A tyrosine on a loop, with an aspartate and two lysines following it, is the landmark of this site on a YopX protein domain-containing protein from Lactobacillus. Nearby strands offer a mix of aromatic, aliphatic and positively charged side chains. The binder was a 118-residue nanobody, numbered here sequentially along its chain rather than by an antibody scheme.

Target: MEQFIYGKSWYGRKILVKKLDKDNNNSVLAGYIELLNSDPKGWLRHAAVGDVGYFSDIYPFDNFIGQLFFAGYLYDKKHLFIGFDTRKVDKLVSKDECIESLKKAARSL

Starting nanobody: QVQLVESGGGLVRPGGSLRLSCAASGSTSDILFMGWYRQAPGKQRELVARIWSDGDTAYADSVKGRFTISRDNAKNAVYLQMNSLKPEDTAVYYCNALVIGLNSSEYWGQGTQVTVSS

Here is the predicted structure of the unmutated complex.
Amino acid sequence: MEQFIYGKSWYGRKILVKKLDKDNNNSVLAGYIELLNSDPKGWLRHAAVGDVGYFSDIYPFDNFIGQLFFAGYLYDKKHLFIGFDTRKVDKLVSKDECIESLKKAARSL
Amino acid sequence: QVQLVESGGGLVRPGGSLRLSCAASGSTSDILFMGWYRQAPGKQRELVARIWSDGDTAYADSVKGRFTISRDNAKNAVYLQMNSLKPEDTAVYYCNALVIGLNSSEYWGQGTQVTVSS
Repeated sequence: MEQFIYGKSWYGRKILVKKLDKDNNNSVLAGYIELLNSDPKGWLRHAAVGDVGYFSDIYPFDNFIGQLFFAGYLYDKKHLFIGFDTRKVDKLVSKDECIESLKKAARSL
Repeated sequence: QVQLVESGGGLVRPGGSLRLSCAASGSTSDILFMGWYRQAPGKQRELVARIWSDGDTAYADSVKGRFTISRDNAKNAVYLQMNSLKPEDTAVYYCNALVIGLNSSEYWGQGTQVTVSS
């Protein structure tokens, strides 16, 4: 069962961490960072249509602790997010490591 | 571990106003957002308004400028001020909250009926 295990605003951006369930074992986390209306309009347009690949070579989205897997609205049609998950990371990634990766990104934006 | 109780619904004529209230009890320090959904007969439940723990809000396009969501942190309550009501606003209105860290993270109230009719 998927559930959010962290949610807070840092540097004006919402940061969320969600625990993802897997069929075999369950140490996969997803981290999300909010895009703001003040961000480049290209970012907003590509995120609104789910174009995750657009962000894969854009700092700081290319520097997360996990692999990008999400771009889009979350819970409503106003709040856009970019997200990574830890599915392909060779080690177990903790909640705190996800939070710090997201905070670092929020601070740089 | 969070319980939501709605009040304030009723019958009102077109152009009138209502104020819905939702009181949250239990472990309220971990609420990420609260909000209102509505469901009319034969239609899917739709988001009406949401307020996040940082105070940011979101509204459905159909209610922007007419409805205002607010909260009172001291009372653990959320409110929906509904002005300029129209017959298409007729629905059951449900309070909703997302709670961080619980296995079943979304909580729902029982619903309160709003009827806008001549």

All structures and outcomes here were computed, not measured, so they amount to predictions of binding based on how a model scored the interface.

In the starting design, the nanobody's Phe33, Arg50, Trp52 and Leu98 gathered around that tyrosine, the target's Tyr75. The CDR2 aspartates, Asp54 and Asp56, paired with target lysines, and Ile100 in CDR3 lay along the target's first strand. Each round made one mutation in the running best, initially this starting design.

The first round changed Leu98 to Asp, in CDR3, and the result was far inferior by the score. The leucine had rested against the target's Tyr75, whereas the variant could not be placed with confidence. A short, charged side chain is probably a poor partner for that aromatic ring.

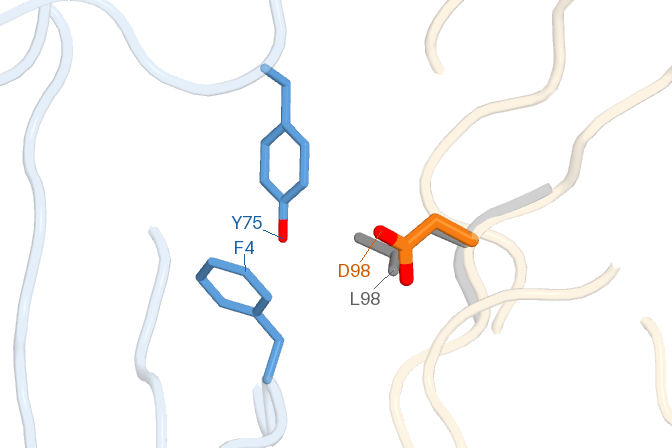
Leu98 to Asp on the earlier pose near target Phe4 and Tyr75, with the old side chain gray, the new one orange and target residues blue. Throughout, dashed lines are the polar contacts of just the one model drawn; the text counts only contacts that most of the models share.

Phe33 to Trp, in CDR1, also scored as far inferior. The phenylalanine had leaned on the target's Tyr75, and with tryptophan no reliable pose emerged. Both side chains are aromatic, so the likely difficulty was fitting a larger ring system into the same space.

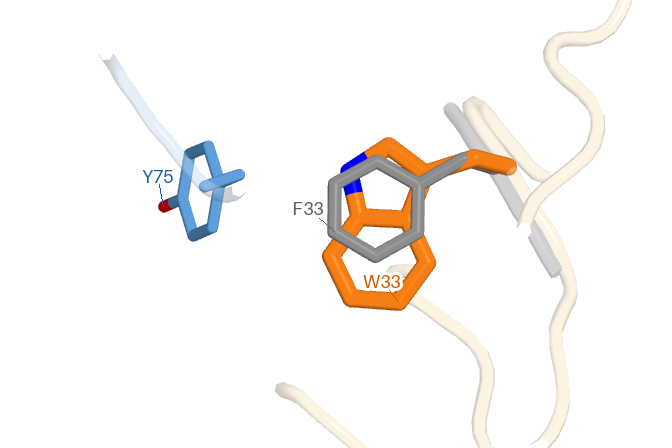
Phe33 to Trp on the earlier pose, beside target Tyr75.

Changing Ser105 to Gly in CDR3 gave a plainly inferior design. Neither residue held a steady contact with the target, although the nanobody's Ile100 traded the target's Ile5 for Gly7. Glycine may have loosened the loop, but the contacts offer no firm explanation.

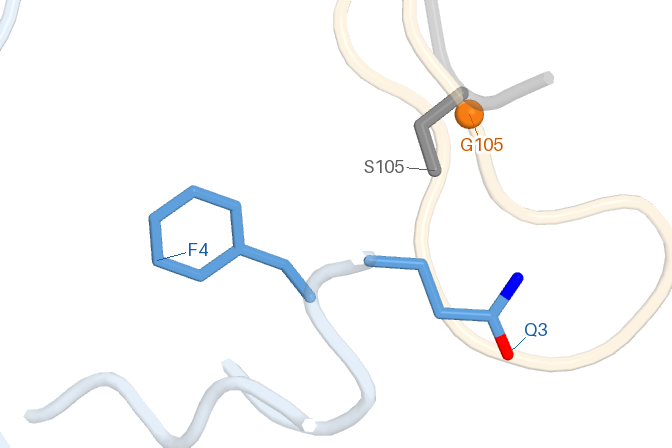
Ser105 to Gly, with target Gln3 and Phe4.

With Ala58 to Asp, in CDR2, the design was far inferior by the score. The alanine's methyl group had nestled against the target's Asp76 and Lys78, and the variant's placement was uncertain. Putting a carboxylate so close to Asp76 plausibly added both crowding and repulsion.

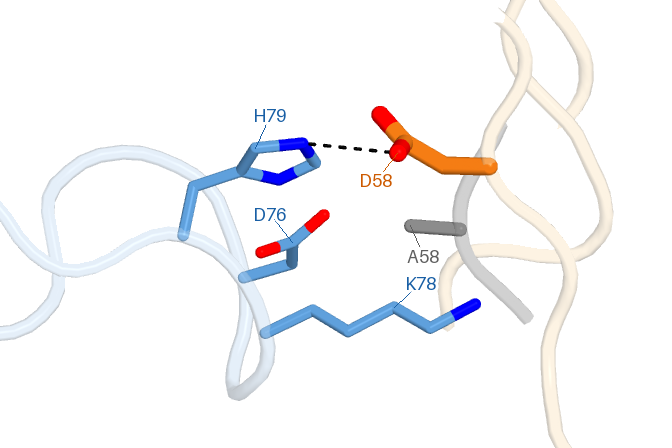
Ala58 to Asp, with target Asp76, Lys78 and His79.

Ser53 to Asp, also in CDR2, left the score essentially level. The serine had no steady partner, and the aspartate only grazed the target's Gly7. Elsewhere, the nanobody's Ser105 gained a hydrogen bond to the backbone of target Phe4, to no clear benefit. The mutation was not kept.

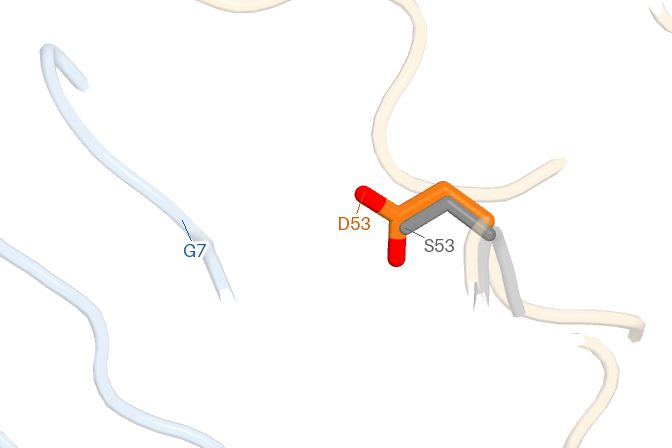
Ser53 to Asp, near target Gly7.

Next came Arg50 to Tyr in CDR2, which was far inferior. The arginine had lain against the target's Tyr75, hydrogen-bonded to its backbone and formed a salt bridge with Asp76. Tyrosine has neither the charge nor the flexible reach for that arrangement, which may be why the variant found no dependable pose.

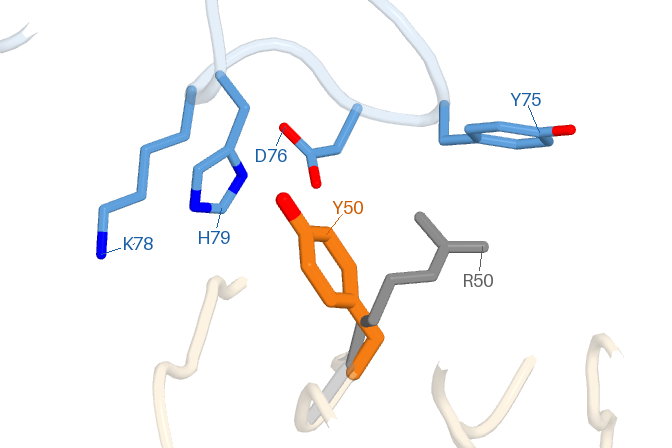
Arg50 to Tyr on the earlier pose, with target Tyr75, Asp76, Lys78 and His79.

Leu32 to Gly, in CDR1, was plainly superior by the score and became the running best. The leucine had pressed against the target's Gly7 and Leu16, while the glycine merely brushed Gly7, and the whole pose shifted. The nanobody's Asp30 gained a salt bridge with target Lys8, Phe33 moved from Tyr75 to Phe4, and Trp52 reached Gly7. Arg50 lost its backbone hydrogen bond and close contact with Tyr75. Removing the leucine seems to have let the nanobody settle differently against the first strand, so a side chain that touches the target may still be in the way.

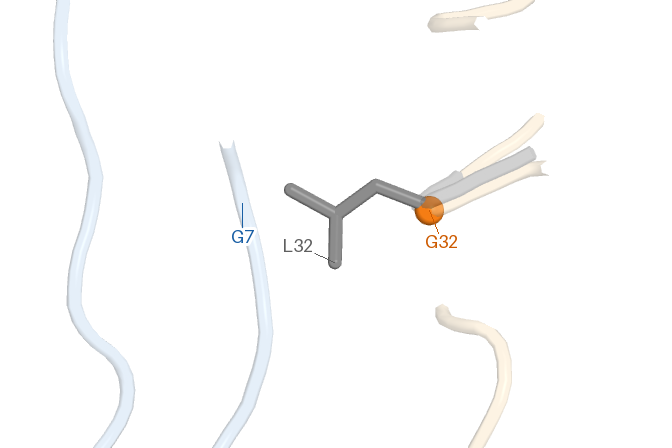
Leu32 to Gly near target Gly7, with the old binder laid onto the new pose.

On this Gly32 design, Glu106 to Ile in CDR3 proved far inferior. The glutamate had lain against the target's Gln3 and Phe4, hydrogen-bonding to Gln3 through its own backbone and also to the backbone of Phe4. The variant had no trustworthy pose. A branched, nonpolar side chain probably disturbed this polar fit along the strand.

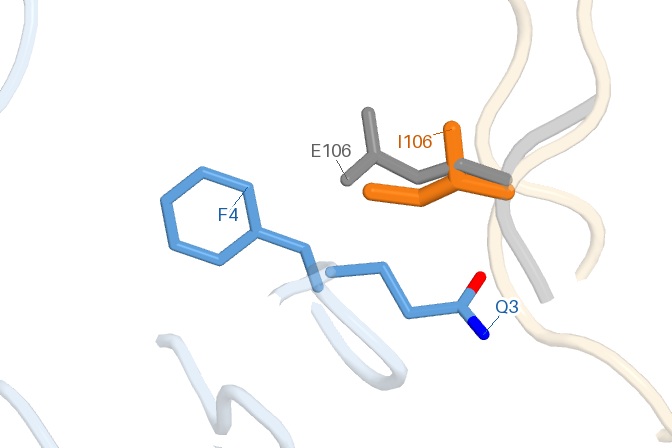
Glu106 to Ile on the earlier pose, with target Gln3 and Phe4.

The score rated Arg50 to Lys far inferior. In the shifted pose, the arginine made only glancing contact with the target's Phe4 and Tyr75, yet the lysine variant could not be docked with any certainty. Positive charge alone was evidently not enough, and those faint contacts do not explain the size of the loss.

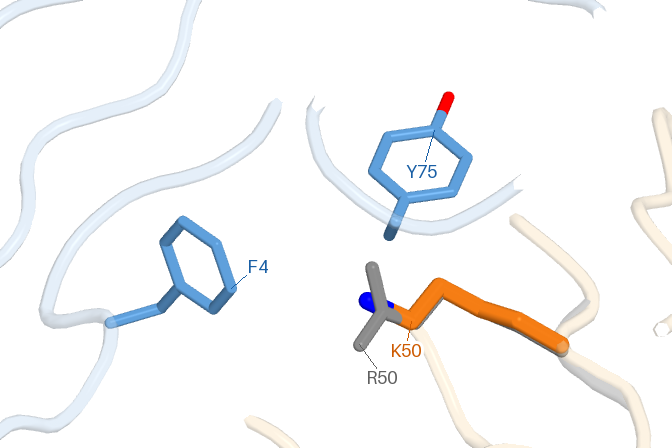
Arg50 to Lys on the earlier pose, with target Phe4 and Tyr75.

Arg50 to Pro was likewise far inferior, with no settled pose to replace the arginine's light touch on Phe4 and Tyr75. Proline removes the long side chain along with a backbone hydrogen-bond donor, and it may also have strained the nanobody's own strand.

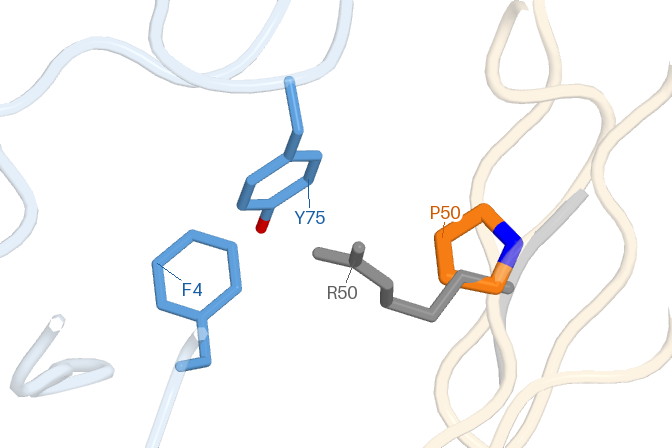
Arg50 to Pro on the earlier pose, with target Phe4 and Tyr75.

Arg50 to Ile produced another far inferior design whose placement was unclear. A hydrophobic side chain might seem suited to the two target rings that arginine skimmed, but it did no better. The four replacements together suggest a need for arginine's particular length and guanidinium group, perhaps to support neighbouring nanobody residues.

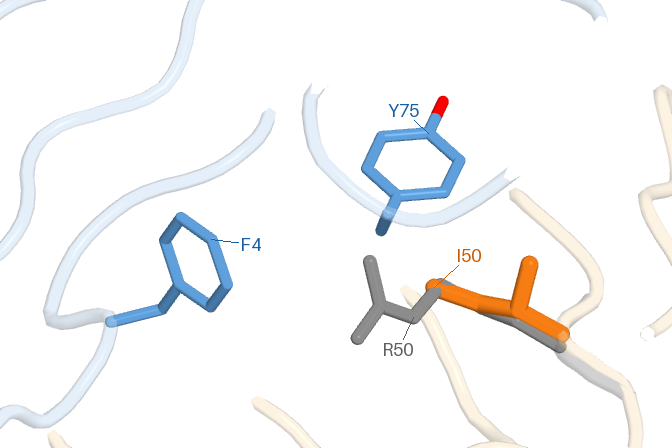
Arg50 to Ile, with target Phe4 and Tyr75.

Shortening Leu98 to Val was far inferior by the score. Since the shift, the leucine had been lying across the target's Phe4, Ile5 and Tyr6. Valine is hydrophobic too, but it probably could not reach far enough to cover this patch, and the model found no convincing pose.

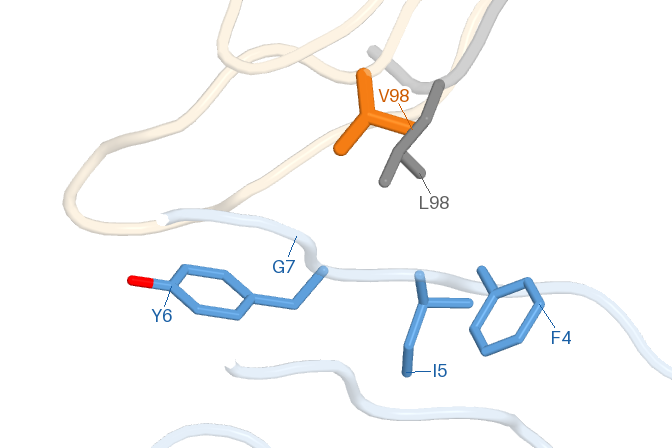
Leu98 to Val, with target Phe4, Ile5, Tyr6 and Gly7.

Asp56 to Gly, in CDR2, came out far inferior. The aspartate had sat against the target's Lys14 and formed a salt bridge with it. Glycine offers neither the contact surface nor the charge, a likely reason that the binding position became uncertain.

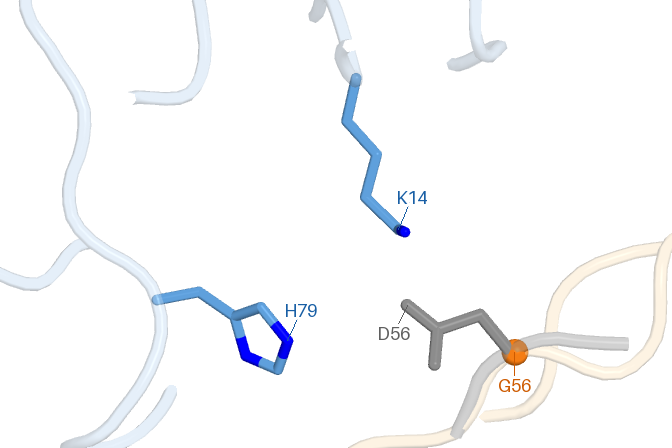
Asp56 to Gly on the earlier pose, with target Lys14 and His79.

For Leu98 to Ile, the score was again far inferior. Leucine's contacts with Phe4, Ile5 and Tyr6 gave way to an unresolved pose. Isoleucine has the same atoms but branches closer to the backbone, as valine does, suggesting that shape mattered here as well as hydrophobicity.

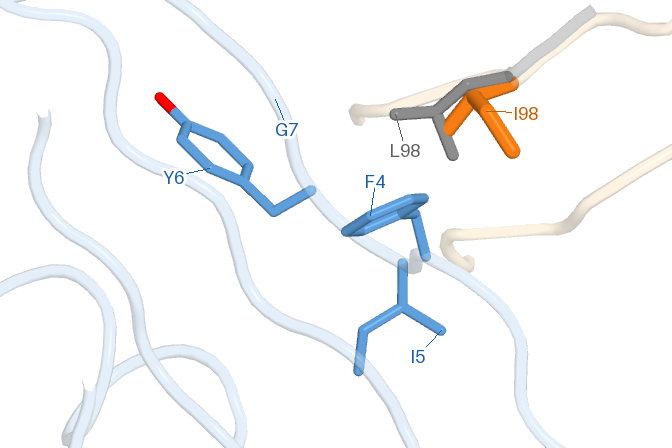
Leu98 to Ile on the earlier pose, with target Phe4, Ile5, Tyr6 and Gly7.

Trp52 to Lys, in CDR2, was far inferior to the running best. The tryptophan had spread across the target's Gly7, Lys14, Leu16 and Tyr75, and without it no reliable complex was predicted. Lysine lacks a flat ring and would bring a positive charge near Lys14, either of which could account for the result.

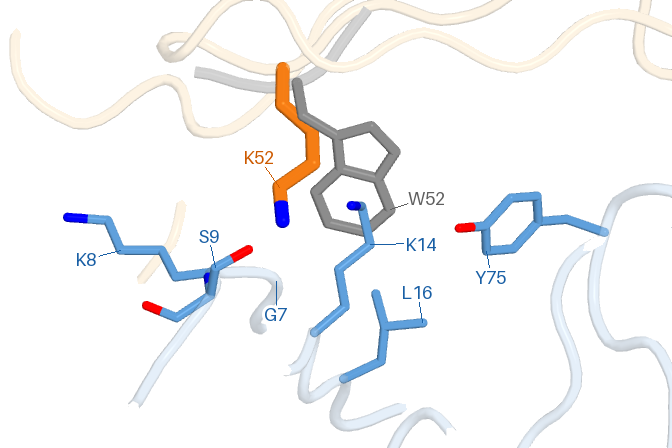
Trp52 to Lys on the earlier pose, with target Gly7, Lys14, Leu16 and Tyr75 among the residues drawn.

Replacing Asp56 with Trp gave a far inferior score and no secure placement. Like glycine, tryptophan cannot form the salt bridge with the target's Lys14. With both a tiny and a bulky replacement faring badly, the missing negative charge was the simplest shared explanation.

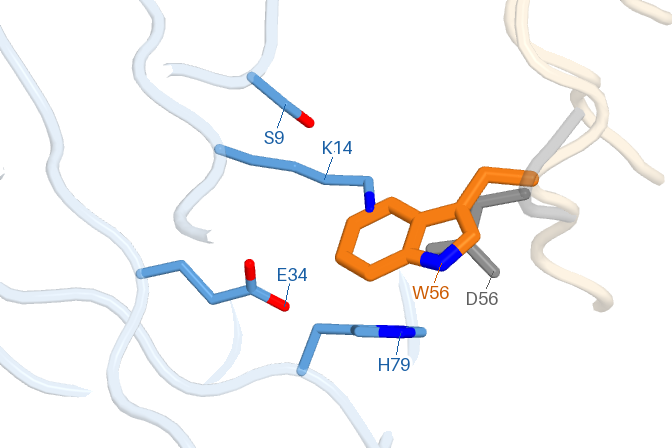
Asp56 to Trp on the earlier pose, with target Ser9, Lys14, Glu34 and His79.

Leu98 to Ser was far inferior as well. The small polar serine presumably left Phe4, Ile5 and Tyr6 without their hydrophobic cover, and the pose was again in doubt. Every replacement tried here was consistent with a close fit to leucine's length and branching.

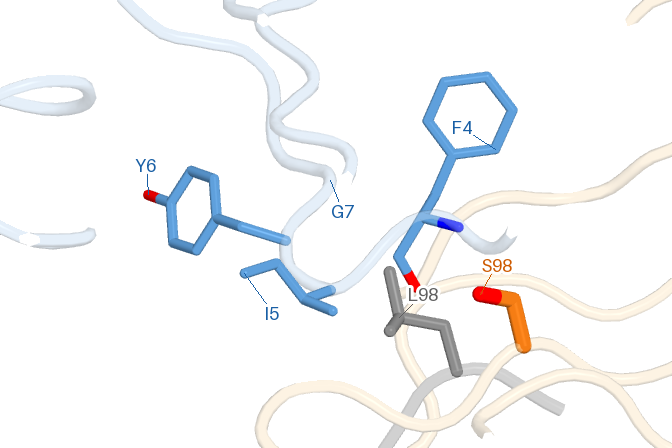
Leu98 to Ser, with target Phe4, Ile5, Tyr6 and Gly7.

In CDR1, Asp30 to Ser was far inferior by the score. The aspartate had supplied the salt bridge to the target's Lys8 that appeared when the pose shifted. Serine is polar but uncharged, and the variant's lack of a clear pose suggests that this pairing helped hold the nanobody in place.

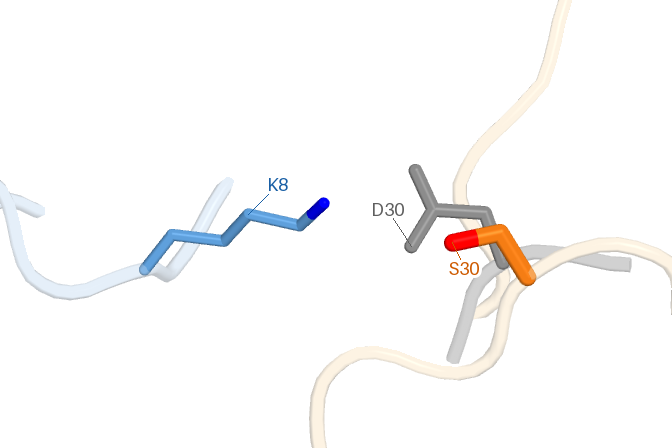
Asp30 to Ser on the earlier pose, beside target Lys8.

Trp52 to Phe was far superior by the score and became the running best. The phenylalanine kept tryptophan's contacts with the target's Lys14 and Tyr75 while giving up Gly7 and Leu16. Set beside the lysine result, this suggests that the position suits an aromatic ring, and that the smaller one fits more comfortably. The contacts alone do not explain so large a gain.

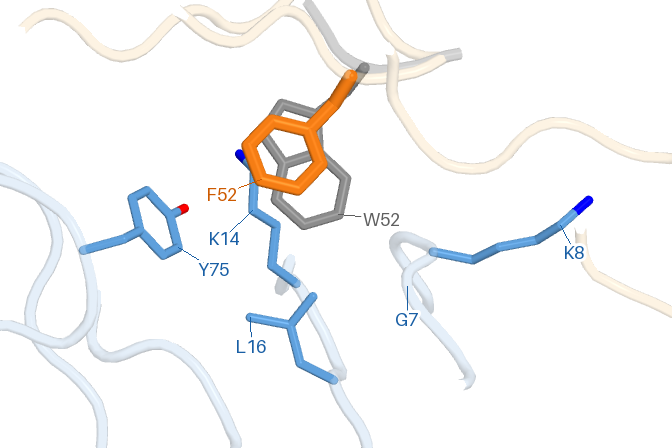
Trp52 to Phe, with target Gly7, Lys8, Lys14, Leu16 and Tyr75.

The best design overall carried two mutations, Leu32 to Gly and Trp52 to Phe. It was far superior to the start by the score, and its interface was predicted with confidence.

Final nanobody: QVQLVESGGGLVRPGGSLRLSCAASGSTSDIGFMGWYRQAPGKQRELVARIFSDGDTAYADSVKGRFTISRDNAKNAVYLQMNSLKPEDTAVYYCNALVIGLNSSEYWGQGTQVTVSS

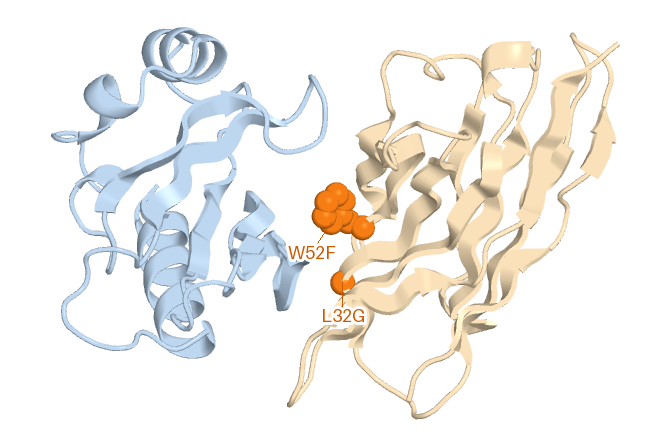
The final complex, with the target pale blue, the nanobody pale orange and the changes at positions 32 and 52 shown as orange spheres.

For this target, the predictions favor a binder that covers the first strand and Tyr75 with well-fitted hydrophobic side chains. Leu98 lay across the target's Phe4, Ile5 and Tyr6, Phe33 met Phe4, and Phe52 sat against Lys14 and Tyr75. Ile100 added contact with Tyr6 and Lys8, and Leu47 and Ala58 with Tyr75, though positions 47 and 100 were never varied.

Around that core, the predictions favor aspartates at 30 and 56, facing the target's Lys8 and Lys14. Asp56 also hydrogen-bonded to His79, despite lying near the like-charged Glu34. Glu106 suited the target's Gln3 and Phe4, and its CDR3 neighbours Ser104 and Ser105 hydrogen-bonded to the same strand. Arg50 is worth keeping even though its contacts did not reveal why.

The things to avoid, on these predictions, are leucine's bulk at 32, tryptophan at 33 or 52, lysine at 52, an acid at 58 beside the target's Asp76, and glycine at 105. Even conservative swaps at 50 and 98 were costly. Both improvements came from smaller side chains that touched less of the target, so the favored binder has the right shape and charge at each position, with room left to settle.